A binder at this site on an acyl dehydratase from Actinomycetota faced a mixed chemical problem. An exposed strand edge offered backbone groups for hydrogen bonding, hydrophobic side chains lay beside it, and a nearby helix ended in small residues with little for a partner to grip. A nanobody had to complement all of these surfaces at once.

The target sequence was: MDARTYRVTRADLVAYAAASGDHNPIHQDEAVALSVGLPGVIAHGMYTLALVARYVDESVGHSGQIAELTAKFTKPVVVPAEGVEVVVEGELTESEGQRVVALTVTCNGEKVLGNPRAVLRA

The starting nanobody sequence was: QLQLVESGGGLVQAGGSMRLSCAASGFSDDTEFGWHRQAPGKQRELVAKILLDDTHYDDSVKGRFTISRDNTKNTVYLQMNSLKVEDTAVYYCAATEGRGGLSRVYWGQGTQVTVSS

Structure prediction before any mutation:
Amino acid sequence: MDARTYRVTRADLVAYAAASGDHNPIHQDEAVALSVGLPGVIAHGMYTLALVARYVDESVGHSGQIAELTAKFTKPVVVPAEGVEVVVEGELTESEGQRVVALTVTCNGEKVLGNPRAVLRA
Amino acid sequence: QLQLVESGGGLVQAGGSMRLSCAASGFSDDTEFGWHRQAPGKQRELVAKILLDDTHYDDSVKGRFTISRDNTKNTVYLQMNSLKVEDTAVYYCAATEGRGGLSRVYWGQGTQVTVSS
């Protein structure tokens, strides 16, 4: 499936914190993020998974097709004041009678998720 | 395998109430459940979530919607009051598990809610 690029901003993270209730300051306050050894403000892991779900829905042409989405959080998505781009690309295959999307998710050319995959409903 | 099945959607007039149910058997007590919605032409958005006794709501539904979980019935509910036309969407139940460094999200098939003026 075609790769897609998603822009992530600190304003996006503030909105996600409000909707999700995850107000950990490492997602909003650069001084706090630096103080705990992070390279800056980072996206919520679940926000990054939401981008992957959006990619799959857009690439298959409608929502409601993902039954299960799995990944490991291996590198943070660092979000500077000007924002950052996250690139998502997937390969749709059939495995054991089910459709599976194997994904690659990168930020600044580095993978940020380990073995991201989506299992689609029959 | 684990699955989520939504029910309770349908047609309702603005100002009315509706209760959605999500059958969620097989999930542990520390599973986070959420309701998401997707209106025509829009992206799926988080509406409400619950983990144990902690609940959180999107500002657009706060005070009108209530998420709850009945562990004896293995069911997650979304009570929707004072419904508006803007609440029209397909509503999806989601379950999130994050043990051992692996994040896994399960989704239901969705239930249509239509609010007429």

All structures and binding outcomes described here were computed, and none was measured. Residues are numbered sequentially along each chain, without an antibody numbering scheme.

In the starting model, the binder's CDR3 and the adjoining Trp107 ran along the strand edge, pairing with the backbone of target Ala67, Leu69 and Ala71. Lys49 and His56 of CDR2 met the helix end around target Ser20, while framework residues reached target Arg54, Ser63 and Arg121. A script chose the mutations, and each candidate was compared with the baseline, the best design up to that point.

## Candidate 1: Ser103

Mutating Ser103 to Ala in CDR3 is expected to enhance affinity greatly. Both residues formed a backbone hydrogen bond with target Ala71 and rested against target Phe73, so the contacts alone did not explain the gain. Plausibly, removing the hydroxyl avoided the cost of burying a polar group beside an aromatic ring. Ala103 was carried into the baseline.

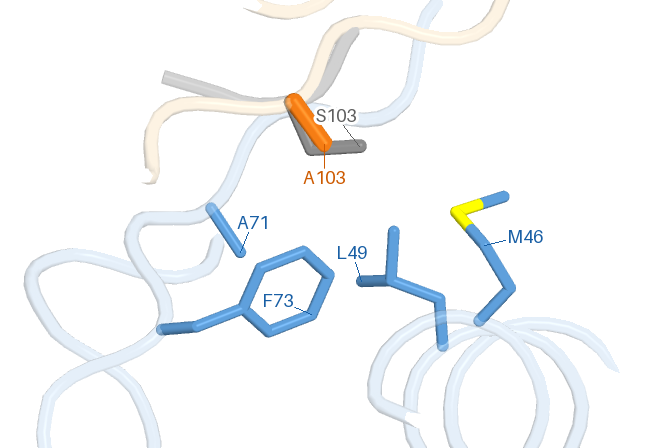
Ser103 to Ala is shown with the old side chain in gray, the new one in orange, and target Met46, Leu49, Ala71 and Phe73 in blue. Only one of the repeated predictions is pictured each time, with dashes for its possible hydrogen bonds; the discussion ignores those that don't recur across predictions.

## Candidate 2: Arg104

A large reduction in affinity is expected from Arg104 to Trp, the next position in CDR3. The arginine had lain against target Thr70, whereas the mutant could not be placed reliably on the target. A rigid indole may have suited this face of the strand less well than a flexible, charged chain, and Arg104 was retained.

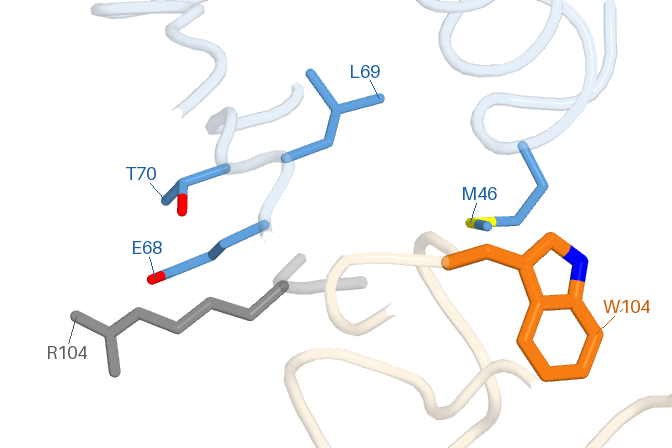
Arg104 to Trp is shown with the variant laid onto the baseline pose, near target Met46, Glu68, Leu69 and Thr70.

## Candidate 3: Leu102

Leu102 to Ser, also in CDR3, is expected to leave affinity essentially unchanged. Serine touched target Lys72 as leucine had, although binder Leu46 lost its contact with target Ser20 elsewhere. The hydrophobic bulk of leucine therefore seemed to contribute little, and the baseline stayed as it was.

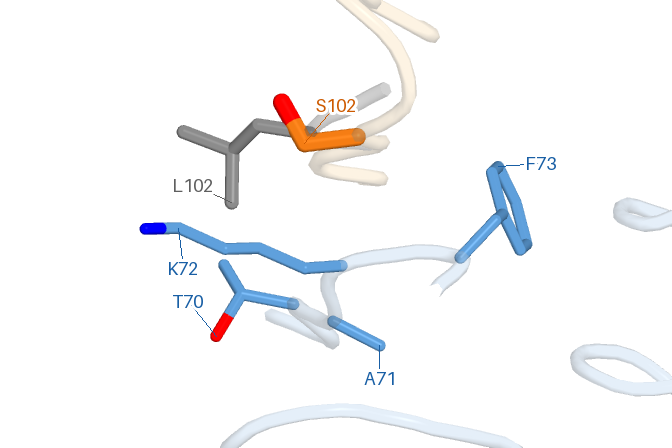
Leu102 to Ser is shown beside target Thr70, Ala71, Lys72 and Phe73.

## Candidate 4: Lys49

In CDR2, Lys49 to Ser is expected to reduce affinity. Lysine had leaned on target Ser20 and hydrogen bonded to its backbone. Serine bonded to the backbone of target Ala19 instead, and binder Leu46 gained contacts with target Tyr16 and Ala19. These apparently did not replace the lysine, whose positive charge may have suited the carbonyls exposed at the helix end. The mutation was not kept.

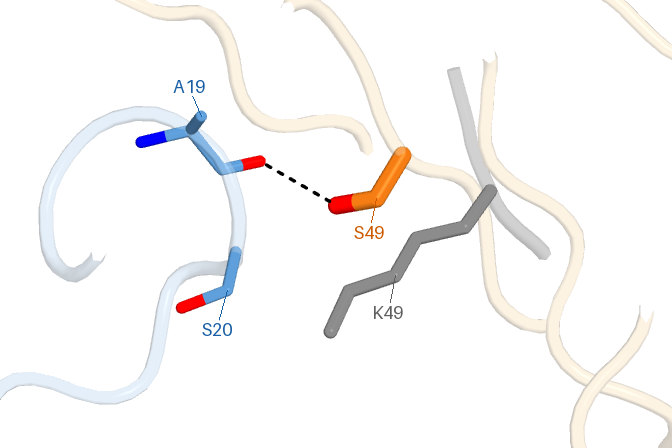
Lys49 to Ser is shown with target Ala19 and Ser20.

## Candidate 5: Lys49

Lys49 to Gln is expected to reduce affinity sharply. Glutamine still touched target Ser20, and binder Leu46 gained a contact with target Ala19, but the hydrogen bond to the Ser20 backbone was gone. Together with the milder loss for serine, which had found another backbone partner, this suggested that a polar bond to the helix end mattered more than packing alone. Lys49 remained.

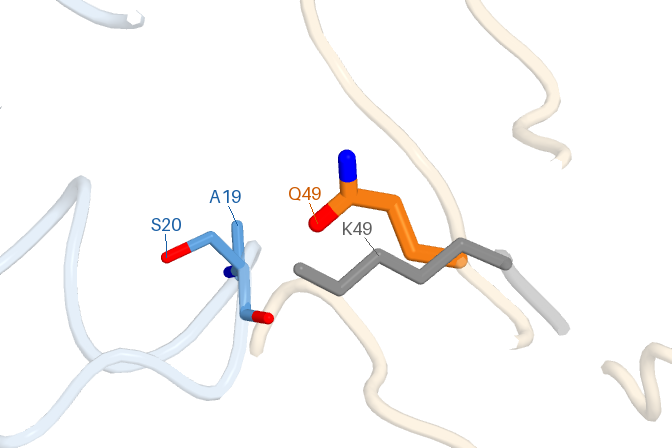
Lys49 to Gln is shown next to target Ala19 and Ser20.

## Candidate 6: Lys49 and Arg104

Combining Lys49 to Tyr with Arg104 to His is expected to reduce affinity greatly. No dependable model of the complex emerged to show what became of the original contacts with target Ser20 and Thr70. Both mutations exchanged a long, positively charged chain for a ring, but the loss could not be assigned to either, and neither was adopted.

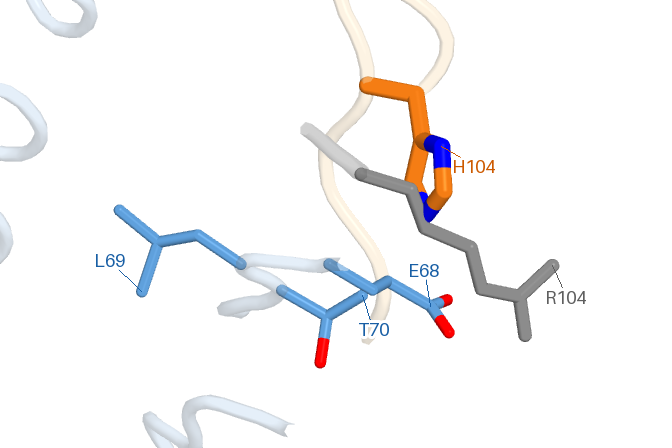
Arg104 to His is shown with target Glu68, Leu69 and Thr70.

## Candidate 7: Ala103

With Ala103 to Phe, a steep reduction in affinity is expected. Phenylalanine preserved the backbone bond to target Ala71 and the contact with target Phe73, and it also reached target Leu49. Elsewhere, a salt bridge between binder Arg44 and target Asp57 disappeared. The ring may have been too large for the space, shifting the binder despite the added hydrophobic contact. Alanine was retained.

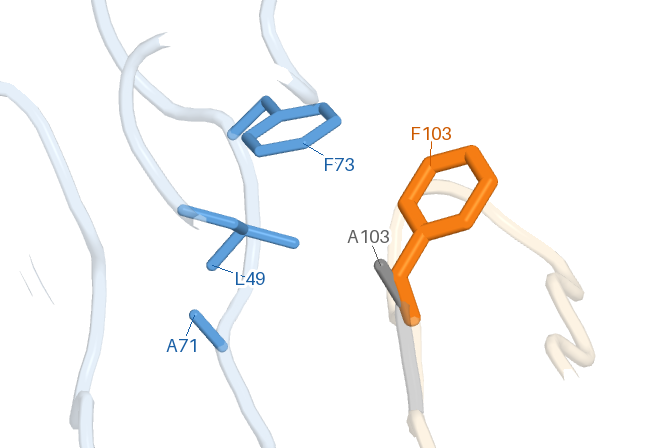
Ala103 to Phe is shown among target Leu49, Ala71 and Phe73.

## Candidate 8: Gly101 and Val105

Gly101 to Tyr and Val105 to Ala, both in CDR3, are together expected to reduce affinity severely. In the baseline these positions paired with the backbone of target Phe73 and Leu69, respectively, but the candidate had no trustworthy binding geometry. Losing either the conformational freedom of glycine or the strand preference of valine could have disturbed that pairing. Both original residues stayed.

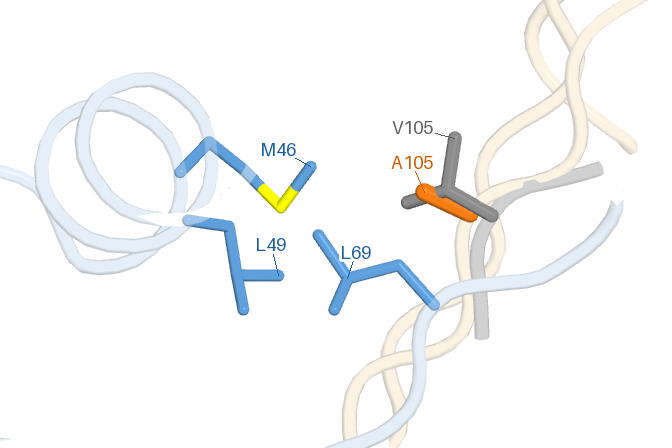
Val105 to Ala is shown with target Met46, Leu49 and Leu69.

## Candidate 9: Tyr57 and Val105

No appreciable change in affinity is expected from Tyr57 to Phe in CDR2 with Val105 to Leu in CDR3. Tyrosine had only grazed target Ala18 and Ala19, and phenylalanine made no persistent contact. Leu105 kept the backbone bond to target Leu69 while packing against target Met46, Leu49 and Leu69, and binder Trp107 also reached Leu69.

Against these gains, binder Gln43, Arg44 and Leu46 lost their respective interactions with target Arg54, Asp57 and Ser20. The changes may have offset one another, and the baseline was not replaced.

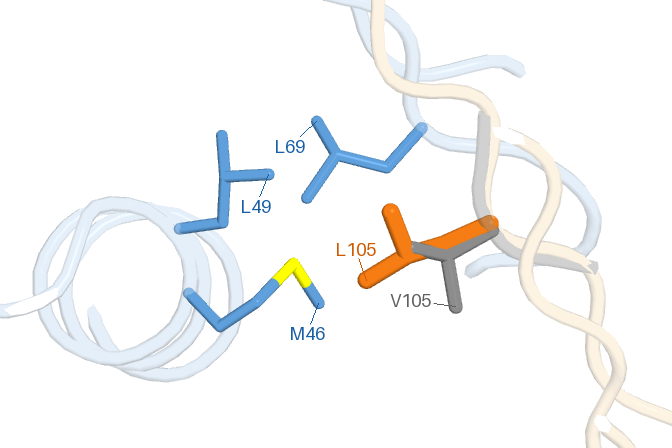
Val105 to Leu is shown beside target Met46, Leu49 and Leu69.

## Candidate 10: His56 and Asp58

The CDR2 mutations His56 to Val and Asp58 to Trp are expected to reduce affinity greatly. Histidine had covered target Ser20 and Gly21 and hydrogen bonded to the backbone of target Ala18, Ala19 and Gly21, whereas valine only brushed Ser20 and Gly21. Tryptophan rested on target Ala19, which aspartate had hardly reached. Poorer coverage of the helix end was a plausible cause, although the mutations were not separated. Neither was kept.

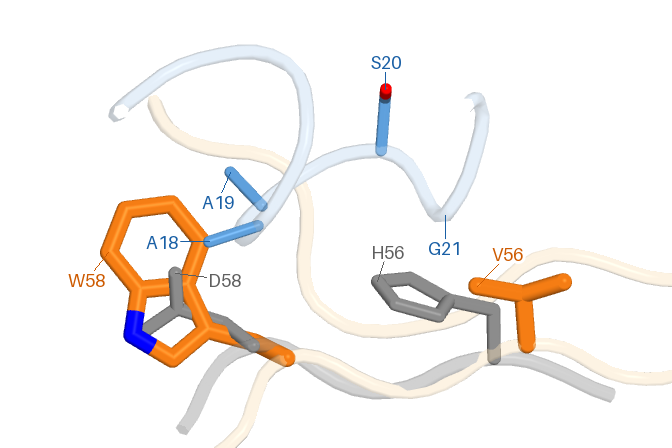
His56 to Val and Asp58 to Trp are shown with target Ala18, Ala19, Ser20 and Gly21.

## Candidate 11: His56 and Arg104

His56 to Met together with Arg104 to His is expected to reduce affinity. Methionine touched only target Gly21 and made none of the former hydrogen bonds. His104 remained against target Thr70 and formed a hydrogen bond to target Glu68. The thinner contacts pointed toward position 56, but a cost of removing the arginine could not be excluded, and the baseline stood.

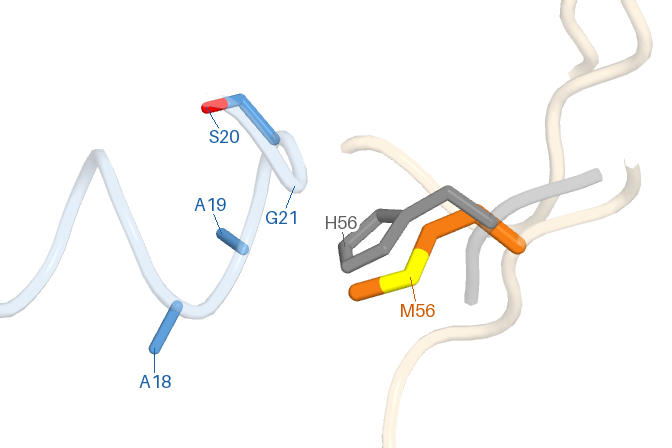
His56 to Met is shown near target Ala18, Ala19, Ser20 and Gly21.

## Candidate 12: Arg104 and Val105

A large reduction in affinity is expected when Arg104 to Gly is paired with Val105 to Ile. The original residues had supplied a contact with target Thr70 and a backbone bond to target Leu69, and the mutant complex was too uncertain to interpret. Glycine may have loosened the paired strand, though isoleucine could also have contributed. The pair was set aside.

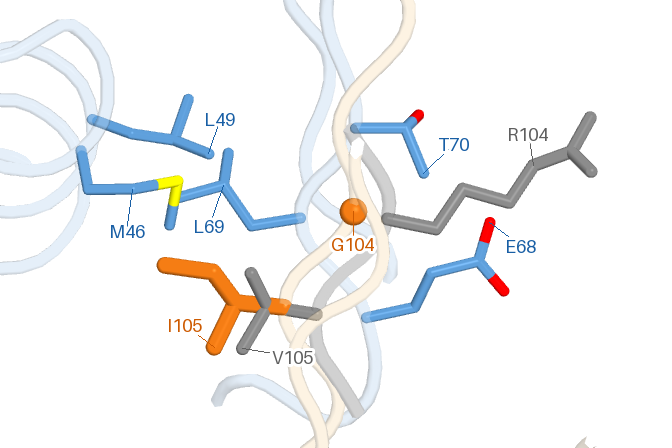
Arg104 to Gly and Val105 to Ile are shown with target Met46, Leu49, Glu68, Leu69 and Thr70.

## Candidate 13: His56 and Asp58

His56 to Phe together with Asp58 to Val is expected to enhance affinity. Phenylalanine gave up the hydrogen bonds of histidine but lay across target Ala19, Ser20 and Gly21. Val58, like aspartate, scarcely touched target Ala19, and the salt bridge from binder Arg44 to target Asp57 was lost. A flat ring probably suited a surface of small residues and exposed peptide groups, although this comparison alone could not apportion the gain. Both mutations entered the baseline alongside Ala103.

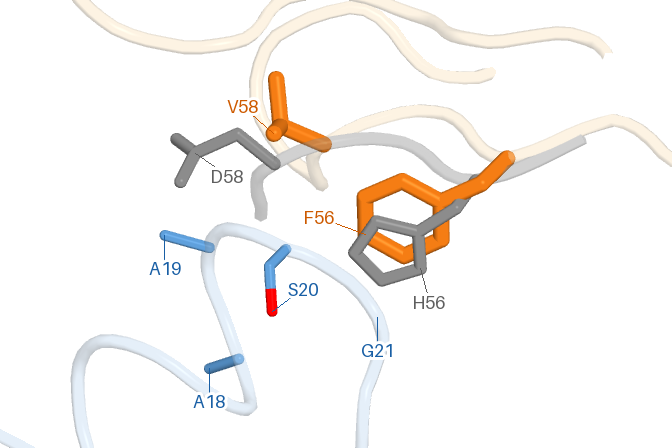
His56 to Phe and Asp58 to Val are shown with target Ala18, Ala19, Ser20 and Gly21.

## Candidate 14: Phe56

Changing Phe56 to Ile is expected to reduce affinity sharply. Isoleucine reached target Gly21 but no longer Ala19 or Ser20, and binder Trp107 lost its packing against target Ile66. Hydrophobicity alone thus appeared insufficient, presumably because a branched chain could not spread over the helix end as a ring did. Phe56 was retained.

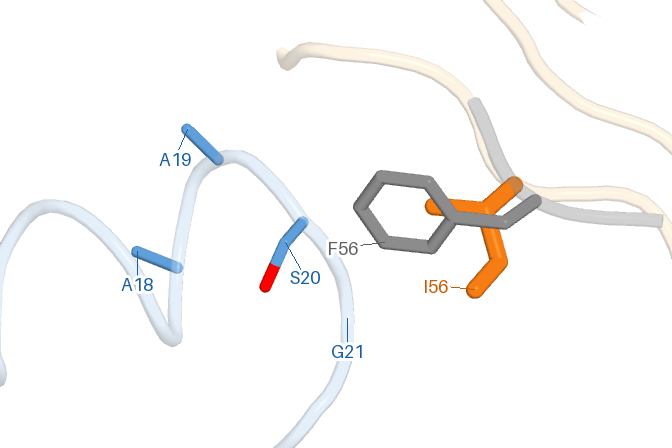
Phe56 to Ile is shown beside target Ala18, Ala19, Ser20 and Gly21.

## Candidate 15: Phe56 and Ala103

Phe56 to Leu combined with Ala103 to Tyr is expected to reduce affinity greatly. The baseline residues had engaged the helix end and target Ala71 and Phe73, but the candidate could not be positioned with confidence. Removing the ring at 56 and adding one at 103 had each been unfavorable with other residues, so either could have been responsible. Neither was carried forward.

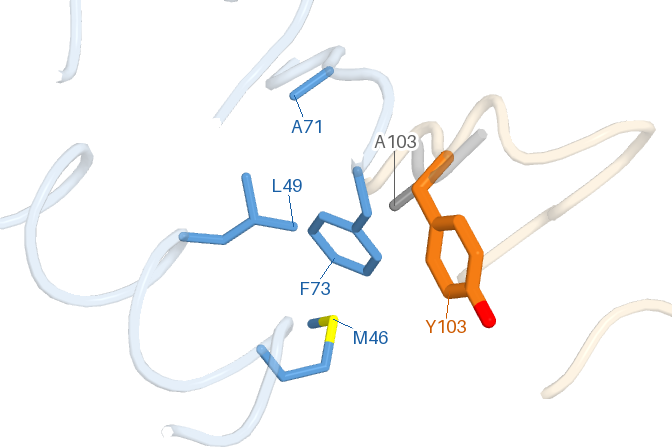
Ala103 to Tyr is shown among target Met46, Leu49, Ala71 and Phe73.

## Candidate 16: Phe56

Reduced affinity is expected from Phe56 to His, which restored the starting residue while leaving Val58 in place. Histidine covered the same target residues as phenylalanine and added hydrogen bonds to the backbone of target Ala19 and Gly21, while binder Leu46 lost contact with target Ser20. This comparison isolated a benefit of phenylalanine, which stayed in the baseline. The hydrogen bonds of histidine may not have repaid the cost of stripping water from its polar ring.

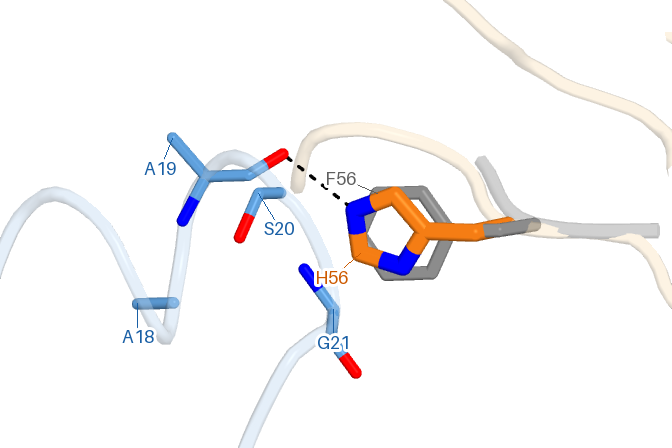
Phe56 to His is shown with target Ala18, Ala19, Ser20 and Gly21.

## Candidate 17: Leu102

Affinity is expected to stay about the same with Leu102 to Trp. Tryptophan maintained the contact with target Lys72 and extended to target Ala71. Since neither a small polar residue nor a large aromatic one had altered the outcome, this side chain probably remained largely exposed to solvent. Leucine was kept.

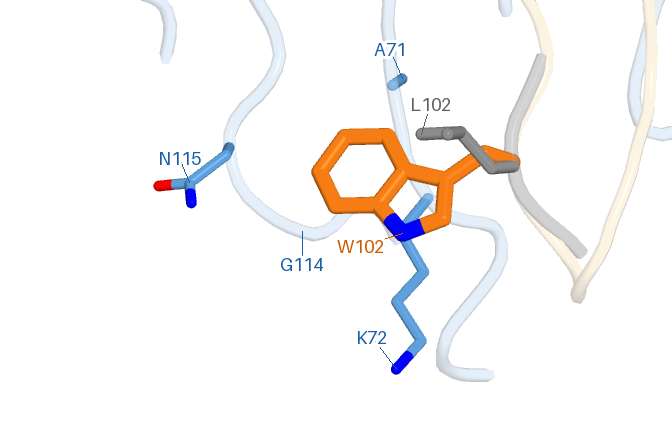
Leu102 to Trp is shown near target Ala71, Lys72, Gly114 and Asn115.

## Candidate 18: Gly98

In CDR3, Gly98 to Ile is expected to enhance affinity. Glycine had made no lasting contact with the target, whereas isoleucine settled against target Met46 and Phe73. It probably buried more of the hydrophobic patch already touched by binder Thr96 and Ala103, and it may also have stiffened the loop. Ile98 joined the baseline.

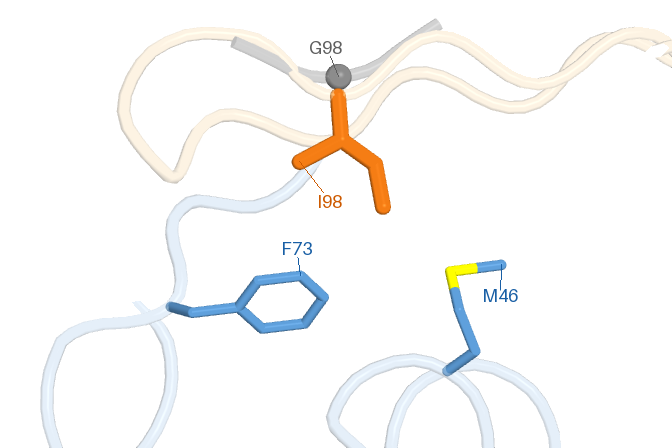
Gly98 to Ile is shown with target Met46 and Phe73.

## The resulting design

The best design of the series was candidate 18, which carried Ser103 to Ala, His56 to Phe, Asp58 to Val and Gly98 to Ile. Together these mutations are expected to enhance affinity greatly over the start, and the interface was modelled with confidence.

Its sequence was: QLQLVESGGGLVQAGGSMRLSCAASGFSDDTEFGWHRQAPGKQRELVAKILLDDTFYVDSVKGRFTISRDNTKNTVYLQMNSLKVEDTAVYYCAATEIRGGLARVYWGQGTQVTVSS

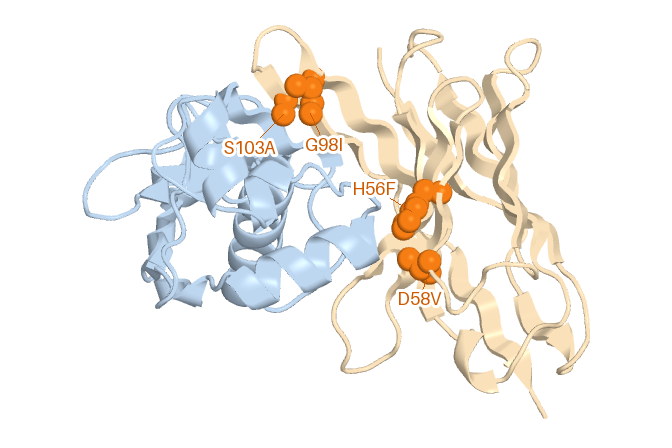
The whole final complex is shown with the target in pale blue, the binder in pale orange, and the side chains that differ from the start as orange spheres.

The predictions favored a binder that paired with the target's strand edge through the backbone of positions 101, 103, 105 and 107, supported by framework contacts with target Ser63, Gly64 and Arg121. Against the neighboring hydrophobic patch, they preferred a small nonpolar alanine at binder position 103 and a larger aliphatic isoleucine at 98. At the helix end they favored a lysine at binder position 49 that bonded to the target backbone, and a flat, nonpolar ring at 56. Arginine was never bettered at 104, while 102 tolerated very different side chains, and no separate benefit was established for Val58.

The same predictions argued against a hydroxyl or a bulky ring at 103, an aliphatic chain or polar ring at 56, neutral replacements for Lys49, and tryptophan at 104. They also advised caution over paired changes within the CDR3 strand. Additional contacts did not by themselves improve predicted affinity, which appeared to depend on matching the size, shape and polarity of each side chain to the surface it faced.